User: I have two sequences, numbered straight along each chain, not by an antibody scheme.
Target, a Uma2-family endonuclease from Micromonospora: MTAALHDEFPPPGEWTTDDLDRLPDDGRRRPELLDGNLLMSPSPTRLHQSIAGRLMAALEETCPADLDVTQGVEVRISRRRSFIPDLLVAELDASVRNPSQYRANEVLLVVEIVSEGSRSIDRVLKPALYAEADIPYFWRIETEAGIVVHAHKLDPVKQVYVEQARMTDGILLPEPWEMDIPLARITPRSR
Starting binder, a nanobody (VHH): QVQLVESGGGPVEAGGSLRLSCAASGRTDDIILMAWFRQAPGKEREFLSVLLLSVDVTSIADSVKGRFTMSRDPAKITVYLQMNGLKPEDTAVYYCAAVSGRNLGILSGSDDYFDWGQGTQVTVSS

Folding the sequences together gives this model.
């Protein structure tokens, strides 16, 4: 779906989440919303999707009973700001409503998988905006020269993420819950 | 069309400081963010910093964190890059870039939707 018809869509800078909800569900990846502006993304690569799927399964294996792991679901920060992280962890109470979108205060962790050619908006600005929304944990997964996981925790006073770990051998962390995920678990069979 | 003009580059001794400016003119009413990049000879363009104009949220690349700071003039569409503790490896052409809301619907595998300035040379002598 593209925002091609001037008569049916708001001008740039005036999009809201209500406008997103009016877009036809044609099975294509939904656009994101950056302060009233549509943010369109290219289709993800096979490598990106393979890492996301493997990580989803790995996180589910040990996810605490009061949390839920999912992928590709909208996080609605405001009426003018909405993103779709590659994976997220949310409160189970929010997930039992079977929502098409989460509020930011329901989300514990967002994960962004980036690759060569990822836009600076996706790589740098979205994490700053997730931190402003008080989302407690953020991971950036780099894929260009092997898989590198940058795990971050929110400093809620300064509203910035602080890198807690840079991991190349797997995910070994005490929070948001205790994890020991070997690199091989999230590495696709081929590149 | 948006026109971006960088200024403030030039030669500087290692350890010194420079403040780059970038003024936007033309159709600026829907600019949503501005950014700084640099390109050293023979290297690919490197992202340095970005500022979201509506809320003054900034982000800066790890390679220059602690030394470079991005800011803006709240009265106009002008952004600055304060560069401290300069090193010879900071020698590059520095580019200002902007994204307008009208360009965000363009599908791209890179930063092709930026409007770019002509660049300003920074040369750090050892």
């Amino acid at each position: 779906m593209t925002a091609a018809l001037h008569d049916e869509f708001p001008p740039p800078g005036e999009w809201t989440t209500d406008d997103l909800d009016r877009l036809p569900d044609d099975g294509r990846r939904r656009p994101e919303l950056l302060d009233g502006n549509l943010l369109m993304s290219p289709s993800p690569t096979r490598l990106h999707q393979s890492i996301a799927g493997r990580l989803m399964a790995a996180l589910e294996e040990t996810c605490p009973a009061d949390l839920d792991v999912t992928q590709g679901v909208e996080v609605r920060i405001s009426r003018r700001r909405s993103f779709i992280p590659d994976l997220l962890v949310a409160e189970l109470d929010a997930s039992v409503r079977n929502p098409s979108q989460y509020r930011a205060n329901e989300v514990l962790l967002v994960v962004e998988i980036v690759s060569e050619g990822s836009r600076s908006i996706d790589r740098v600005l979205k994490p700053a905006l997730y931190a402003e929304a008080d989302i407690p944990y953020f991971w950036r997964i780099e894929t260009e020269a092997g898989i590198v996981v940058h795990a971050h925790k929110l400093d809620p006073v300064k509203q910035v993420y602080v890198e807690q770990a840079r991991m190349t051998d797997g995910i070994l962390l005490p929070e948001p819950w205790e994890m020991d995920i070997p690199l091989a678990r999230i590495t696709p069979r081929s590149r | 069309q948006v026109q971006l003009v960088e200024s403030g580059g030039g030669p500087v001794e290692a350890g010194g400081s420079l403040r780059l400016s970038c003024a936007a003119s033309g159709r600026t009413d829907d600019i949503i963010l501005m950014a700084w990049f640099r390109q050293a000879p023979g290297k690919e363009r490197e992202f340095l910093s970005v500022l979201l104009l509506s809320v003054d949220v900034t982000s800066i690349a790890d390679s220059v964190k602690g030394r470079f700071t991005m800011s803006r003039d709240p009265a106009k569409i002008t952004v600055y890059l304060q560069m401290n503790g300069l090193k010879p490896e900071d020698t590059a052409v520095y580019y200002c870039a902007a994204v307008s809301g009208r360009n965000l619907g363009i599908l791209s595998g890179s930063d092709d939707y930026f409007d770019w300035g002509q660049g300003t040379q920074v040369t750090v002598s050892s």
What is this target, and what does the binding site look like?

Model: It is a protein with the restriction endonuclease fold, and the sequence may be one domain of it. The site is largely greasy. A helix offers Ile121, Val124, Leu125, Ala128 and Leu129; a neighbouring strand offers Leu34, Leu38 and Leu39; Phe9, Pro12 and Trp15 sit in loops. Polar points include Asp35, Asn37 and Ser120. The nanobody meets this surface with all three CDRs and with framework residue Phe47. Everything here, structures and binding effects alike, is a model's prediction, not an experimental finding.

User: Start with CDR3. The binder's Gly109 only grazes the target's Pro42 and Gly117. Is this binder improved by Gly109Leu?

Model: It appears so: predicted binding is better, and this mutant becomes the incumbent. Leu109 now rests on target Leu39 and Ile121, and the whole pose shifts. The likely reason is that a greasy side chain suits a greasy patch where glycine offers almost nothing.

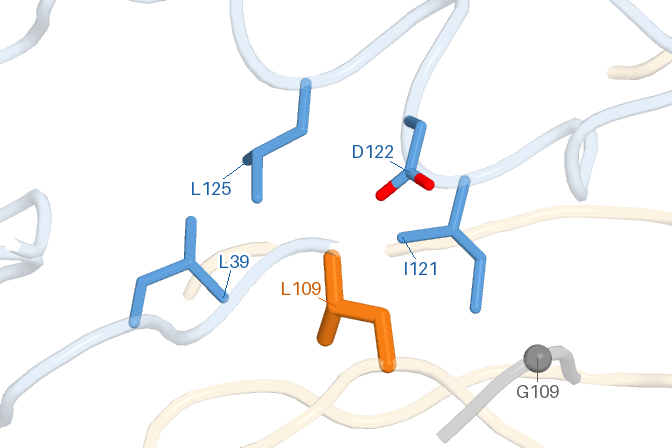
Gly109Leu, with the old side chain in gray, the new one in orange and target residues including Leu39 and Ile121 in blue. In every panel, a dashed line is a polar contact in that particular model; a bond that most other predictions lack is treated as absent in the text.

User: Next, Leu104 in the same loop, whose backbone hydrogen-bonds to the target's Trp15. For the Leu104Trp variant, which direction does binding to the target take?

Model: No directional change is predicted, so the incumbent stays. Trp104 keeps the backbone bond and adds contacts with target His6 and Phe9. The larger aromatic surface seems to bring no net benefit, and the contacts don't show why.

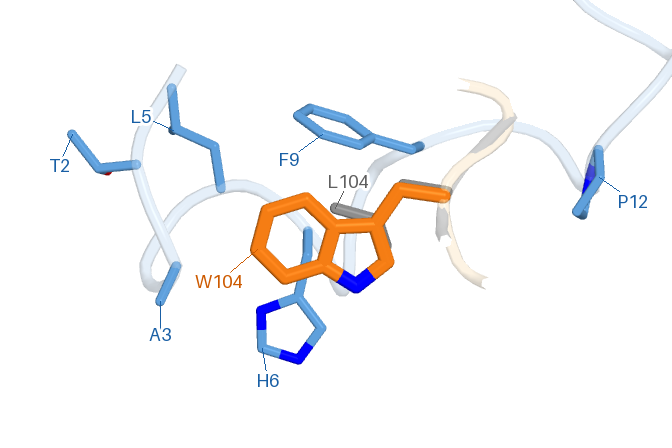
Leu104Trp near target residues His6, Phe9 and Pro12.

User: The binder's Gly105 pairs backbone to backbone with target Leu38. In a hypothetical where the incumbent acquires Gly105Thr, which direction would binding move?

Model: Downward, most likely; the predicted loss is plain, and the change is dropped. Thr105 has only a faint contact with target Met40. The pairing with Leu38 is gone, as is Leu107's own backbone pairing there. A side chain at this position probably disturbs the close backbone contact that glycine allows.

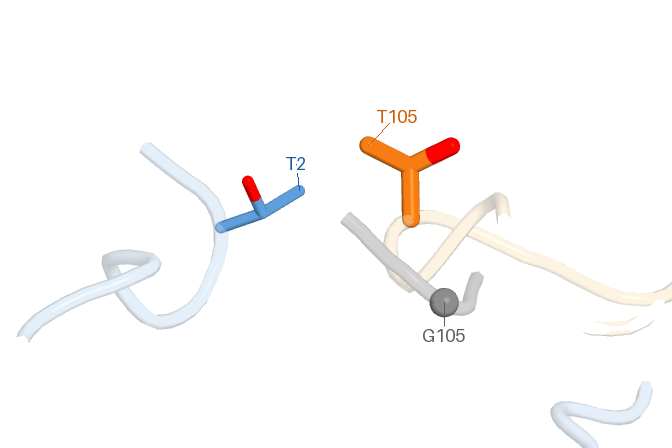
Gly105Thr, with target residue Thr2 drawn.

User: Ser110 has no steady contact with the target. If we make Ser110Ala, do we lose affinity?

Model: Yes, predicted affinity falls a long way, and the incumbent is kept. The model no longer settles on a placement it trusts, so there are no new contacts to read. Alanine lacks serine's hydroxyl, which may matter within the loop, but the target contacts don't explain the drop.

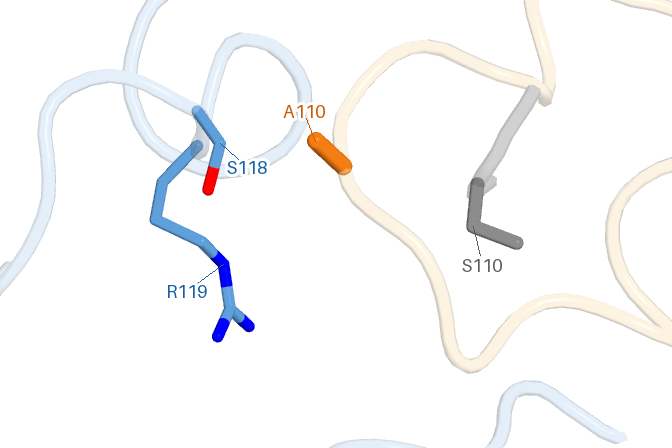
Ser110Ala near target residues Ser118 and Arg119.

User: Back to Leu109, which lies against target Leu39 and Ile121. Does the binder attach to the target better after Leu109Ile than before?

Model: No, it is predicted to attach less well, so leucine stays. Ile109 still meets Ile121 but loses Leu39, and the backbone bonds from Leu104, Gly105 and Leu107 disappear too. Isoleucine is just as greasy, so side-chain shape probably matters here.

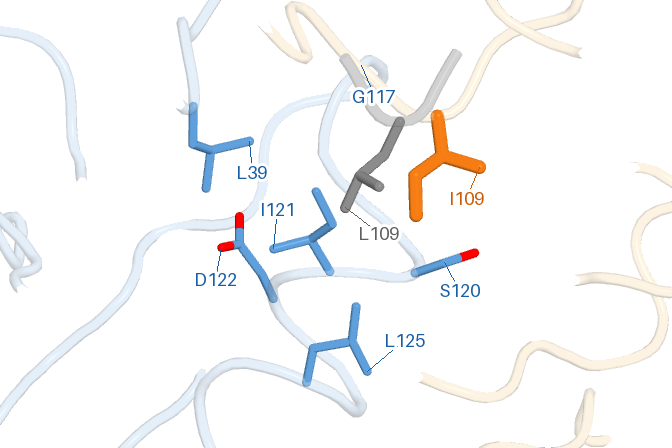
Leu109Ile near target residues Leu39, Ile121 and Leu125.

User: Phe114, near the end of CDR3, sits against target Ile121. Is this binder improved by Phe114Tyr?

Model: It appears not; predicted binding worsens greatly, and the change is not kept. No reliable placement emerges, so the mutant's contacts can't be read. One plausible cause is the polar hydroxyl that tyrosine brings to a greasy spot.

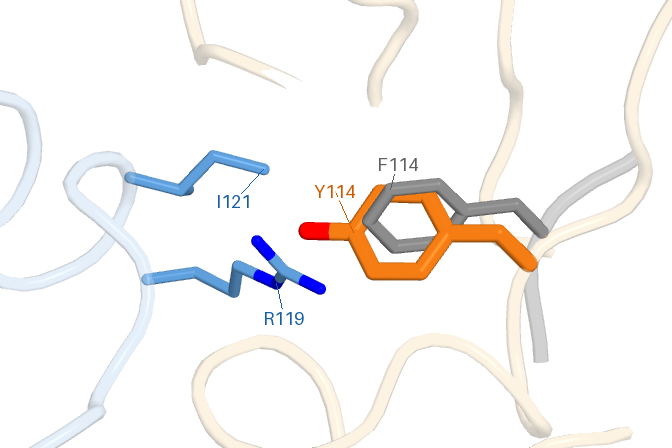
Phe114Tyr near target residues Arg119 and Ile121.

User: Now CDR2. In the incumbent, Val57 has just a light contact with target Ala128. For the Val57Leu variant, what is the direction of any change in binding?

Model: Upward: predicted binding improves, and the incumbent now carries Leu57 alongside Leu109. Leu57 rests on target Leu129, while nearby Ser54 gains contact with Asp35. The longer greasy side chain probably covers more of the helix, though Ile32 loses its contact with Leu34.

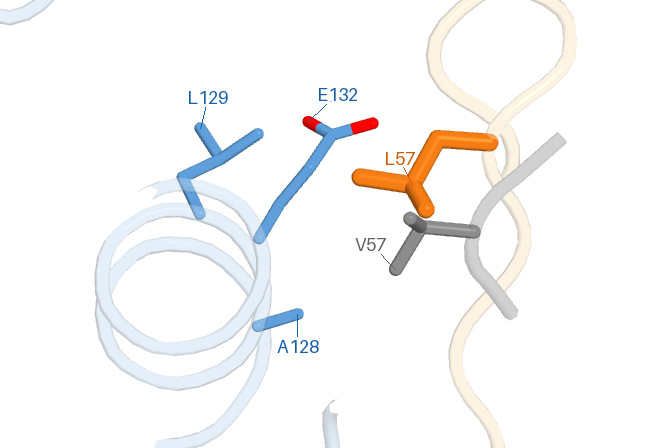
Val57Leu near target residues Ala128, Leu129 and Glu132.

User: Return to Gly105, still paired through its backbone with target Leu38. If the incumbent acquires Gly105His, which way would binding move?

Model: Downward, most likely, by a plain predicted margin; glycine remains. His105 does touch target Pro12 and Leu38, but the backbone pairing is lost, along with Leu104's links to Phe9 and Trp15. The new side-chain contacts apparently don't repay those losses.

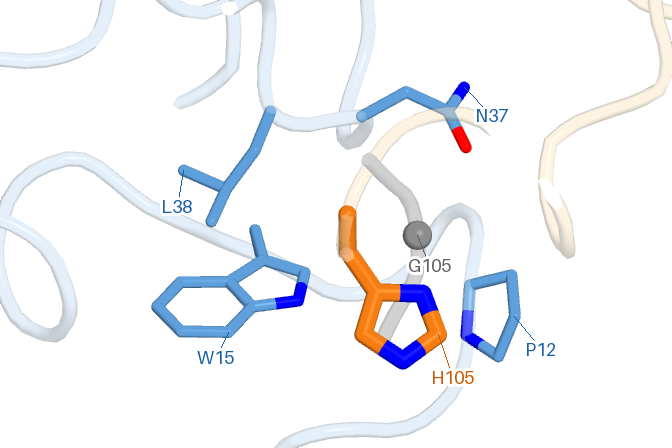
Gly105His near target residues Pro12, Trp15 and Leu38.

User: What about a greasy residue at that same glycine, with the same backbone pairing at stake? If we make Gly105Leu, do we lose affinity?

Model: Yes, predicted affinity falls, and the incumbent is unchanged. Leu105 lies against target Leu38, yet the backbone pairing again vanishes. Leu104, Ile106 and Leu107 also lose contacts with Phe9, Leu38 and Leu34. As with threonine and histidine, having any side chain here may be the problem.

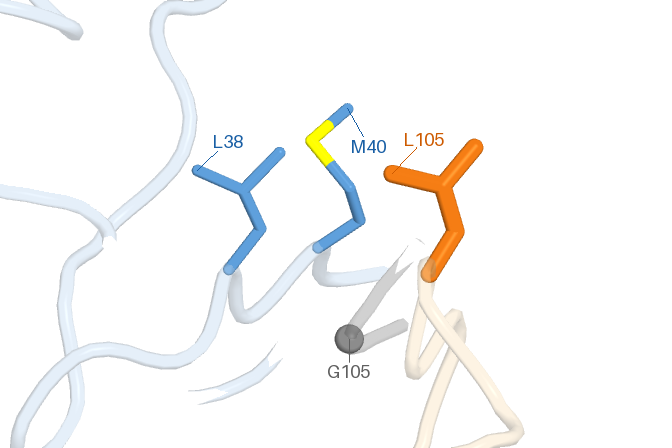
Gly105Leu near target residues Leu38 and Met40.

User: Suppose position 109 goes back to glycine, removing the leucine that now meets target Leu39. After Leu109Gly, does the binder attach better than before?

Model: No, it is predicted to attach far less well, so Leu109 stays. Gly109 makes only faint contacts with target Pro42, Gly117 and Arg119, and the pose shifts. Asp111 gains hydrogen bonds to Ser120, but Phe37 and Phe47 both lose Ile121. Losing the greasy side chain is the likely cause.

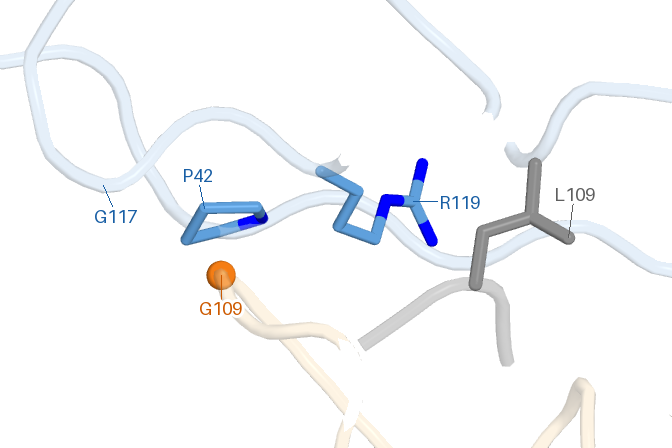
Leu109Gly near target residues Pro42, Gly117 and Arg119.

User: Phe114 still sits on target Ile121. Is this binder improved by Phe114Arg?

Model: It appears not; predicted binding drops sharply, and phenylalanine is retained. Once more the model finds no dependable placement. A positive charge is probably a poor substitute for an aromatic ring beside a greasy isoleucine.

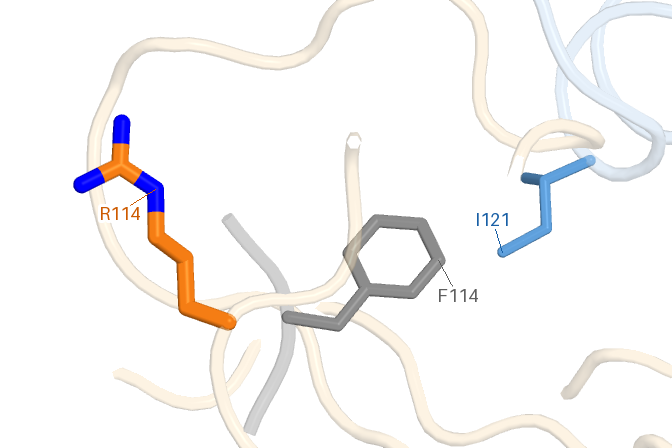
Phe114Arg near target residue Ile121.

User: In CDR2, Ser59 rests against target Val124. For the Ser59Asn variant, which direction does binding take?

Model: Downward: predicted binding deteriorates, and the incumbent keeps serine. Asn59 actually gains contacts, with its side chain hydrogen-bonding to the backbone of Val124 and also touching Ala128. The listed contacts therefore don't explain the loss.

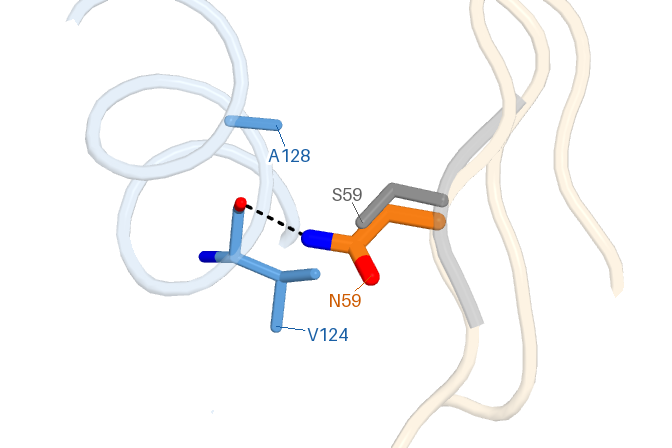
Ser59Asn near target residues Val124 and Ala128.

User: Here is a double change, Ser108Pro with Leu109Ile. Ser108 lightly touches target Leu39 and Met40, and Leu109 lies on Leu39. Where would binding move if the incumbent acquires both?

Model: Downward, most likely, and by a large predicted margin; neither change is carried forward. Pro108 meets target Pro42, while Ile109 keeps Leu39 and gains a backbone pairing with Met40. Leu104 loses both Phe9 and Trp15, which may contribute. The pair doesn't show how much is due to proline.

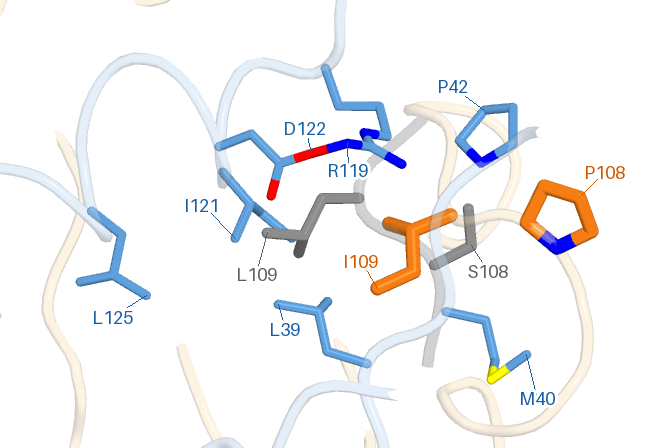
Ser108Pro and Leu109Ile near target residues Leu39, Met40, Pro42 and Ile121.

User: Another pair, Ile32Val in CDR1 and Asp111Asn in CDR3. Ile32 touches target Asn37, and Asp111 has no steady contact in the incumbent. If we make both, do we lose affinity?

Model: No, we are predicted to gain it, and both changes join the incumbent. Val32 has only slight contact with target Leu34 and Asn37, and Asn111 still has no steady one. Leu33 gains Leu125. Valine is smaller and asparagine removes a negative charge, but nothing here separates their effects.

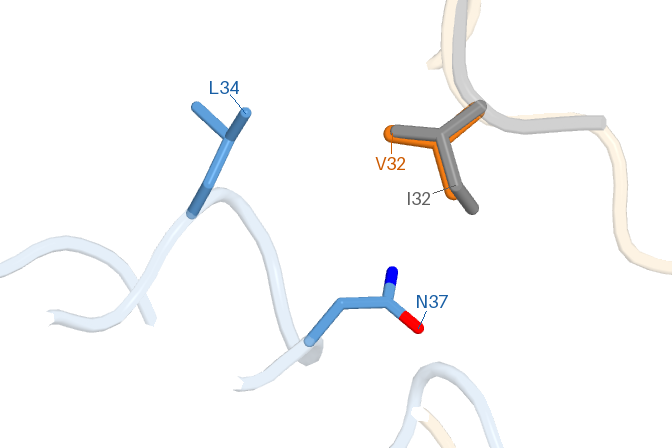
Ile32Val near target residues Leu34 and Asn37.

User: Leu109 now touches both Leu39 and Ile121 of the target. Does the binder attach better after Leu109Met?

Model: No, it is predicted to attach much less well, and leucine survives again. Met109 keeps Ile121 but loses Leu39. The pose shifts, and Leu33, Phe47 and Leu104 each lose a contact. Methionine is greasy too, so its longer, more flexible side chain may fit less well.

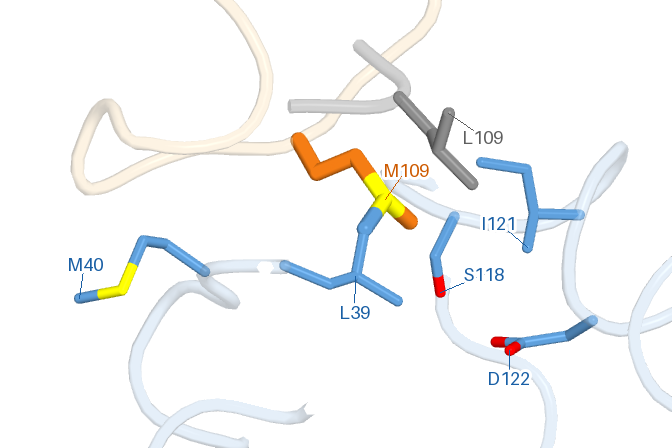
Leu109Met near target residues Leu39, Met40 and Ile121.

User: Ser110 still has no steady target contact. Is this binder improved by Ser110Thr?

Model: It appears not; predicted binding stays about the same, so serine remains. Thr110 lightly touches target Pro42. Threonine keeps the hydroxyl that alanine lacks, which fits the idea that this group matters, though no target contact confirms it.

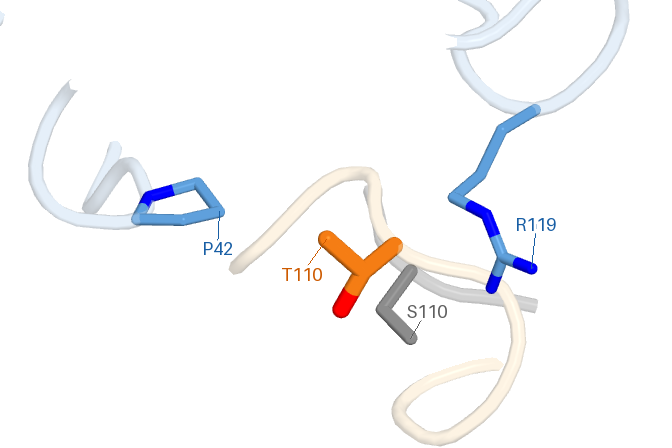
Ser110Thr near target residues Pro42 and Arg119.

User: Finally, Leu107 lies on target Leu34, Asn37 and Leu39, and its backbone pairs with Leu38 and Met40. For the Leu107Met variant, is there any change in binding?

Model: No directional change is predicted, and the incumbent stands. Met107 preserves every one of those contacts. Two greasy side chains of similar size are probably interchangeable here.

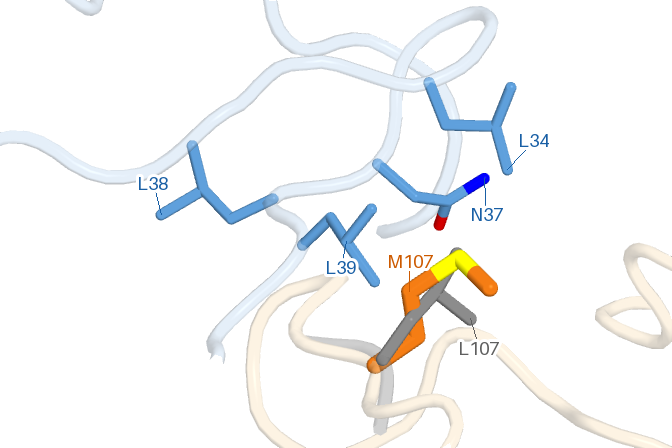
Leu107Met near target residues Leu34, Asn37, Leu38 and Leu39.

User: So which design comes out best overall?

Model: The one carrying Ile32Val, Val57Leu, Gly109Leu and Asp111Asn. It is predicted to bind far better than the start, though whether it really binds is unknown.
Best design: QVQLVESGGGPVEAGGSLRLSCAASGRTDDIVLMAWFRQAPGKEREFLSVLLLSVDLTSIADSVKGRFTMSRDPAKITVYLQMNGLKPEDTAVYYCAAVSGRNLGILSLSNDYFDWGQGTQVTVSS

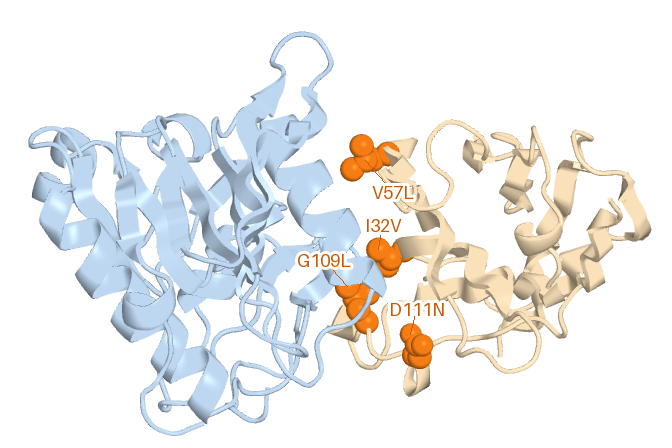
The whole complex, with the target in pale blue, the binder in pale orange and the changed side chains as orange spheres.

User: What does this target want from a binder?

Model: The predictions favor a greasy CDR3 that also pairs with the target's strand through its backbone. Leucine is the best residue tried at 109, against Leu39 and Ile121; glycine, isoleucine and methionine all fare worse. Position 105 favors glycine, since threonine, histidine and leucine each cost the backbone pairing with Leu38. Phe114 should stay aromatic and free of added polarity or charge, beside Ile121.

Some positions are more tolerant. Leucine and tryptophan score alike at 104, as do leucine and methionine at 107. At 110, serine or threonine is favored over alanine, for reasons the contacts leave open.

On the helix side, leucine at 57 is favored over valine, reaching Leu129, while Ser59 is better left alone than enlarged to asparagine. Val32 and Asn111 are favored only as a pair, and proline at 108 is untested by itself. Above all, a new contact isn't automatically a gain: several mutants add one and are still predicted to bind worse.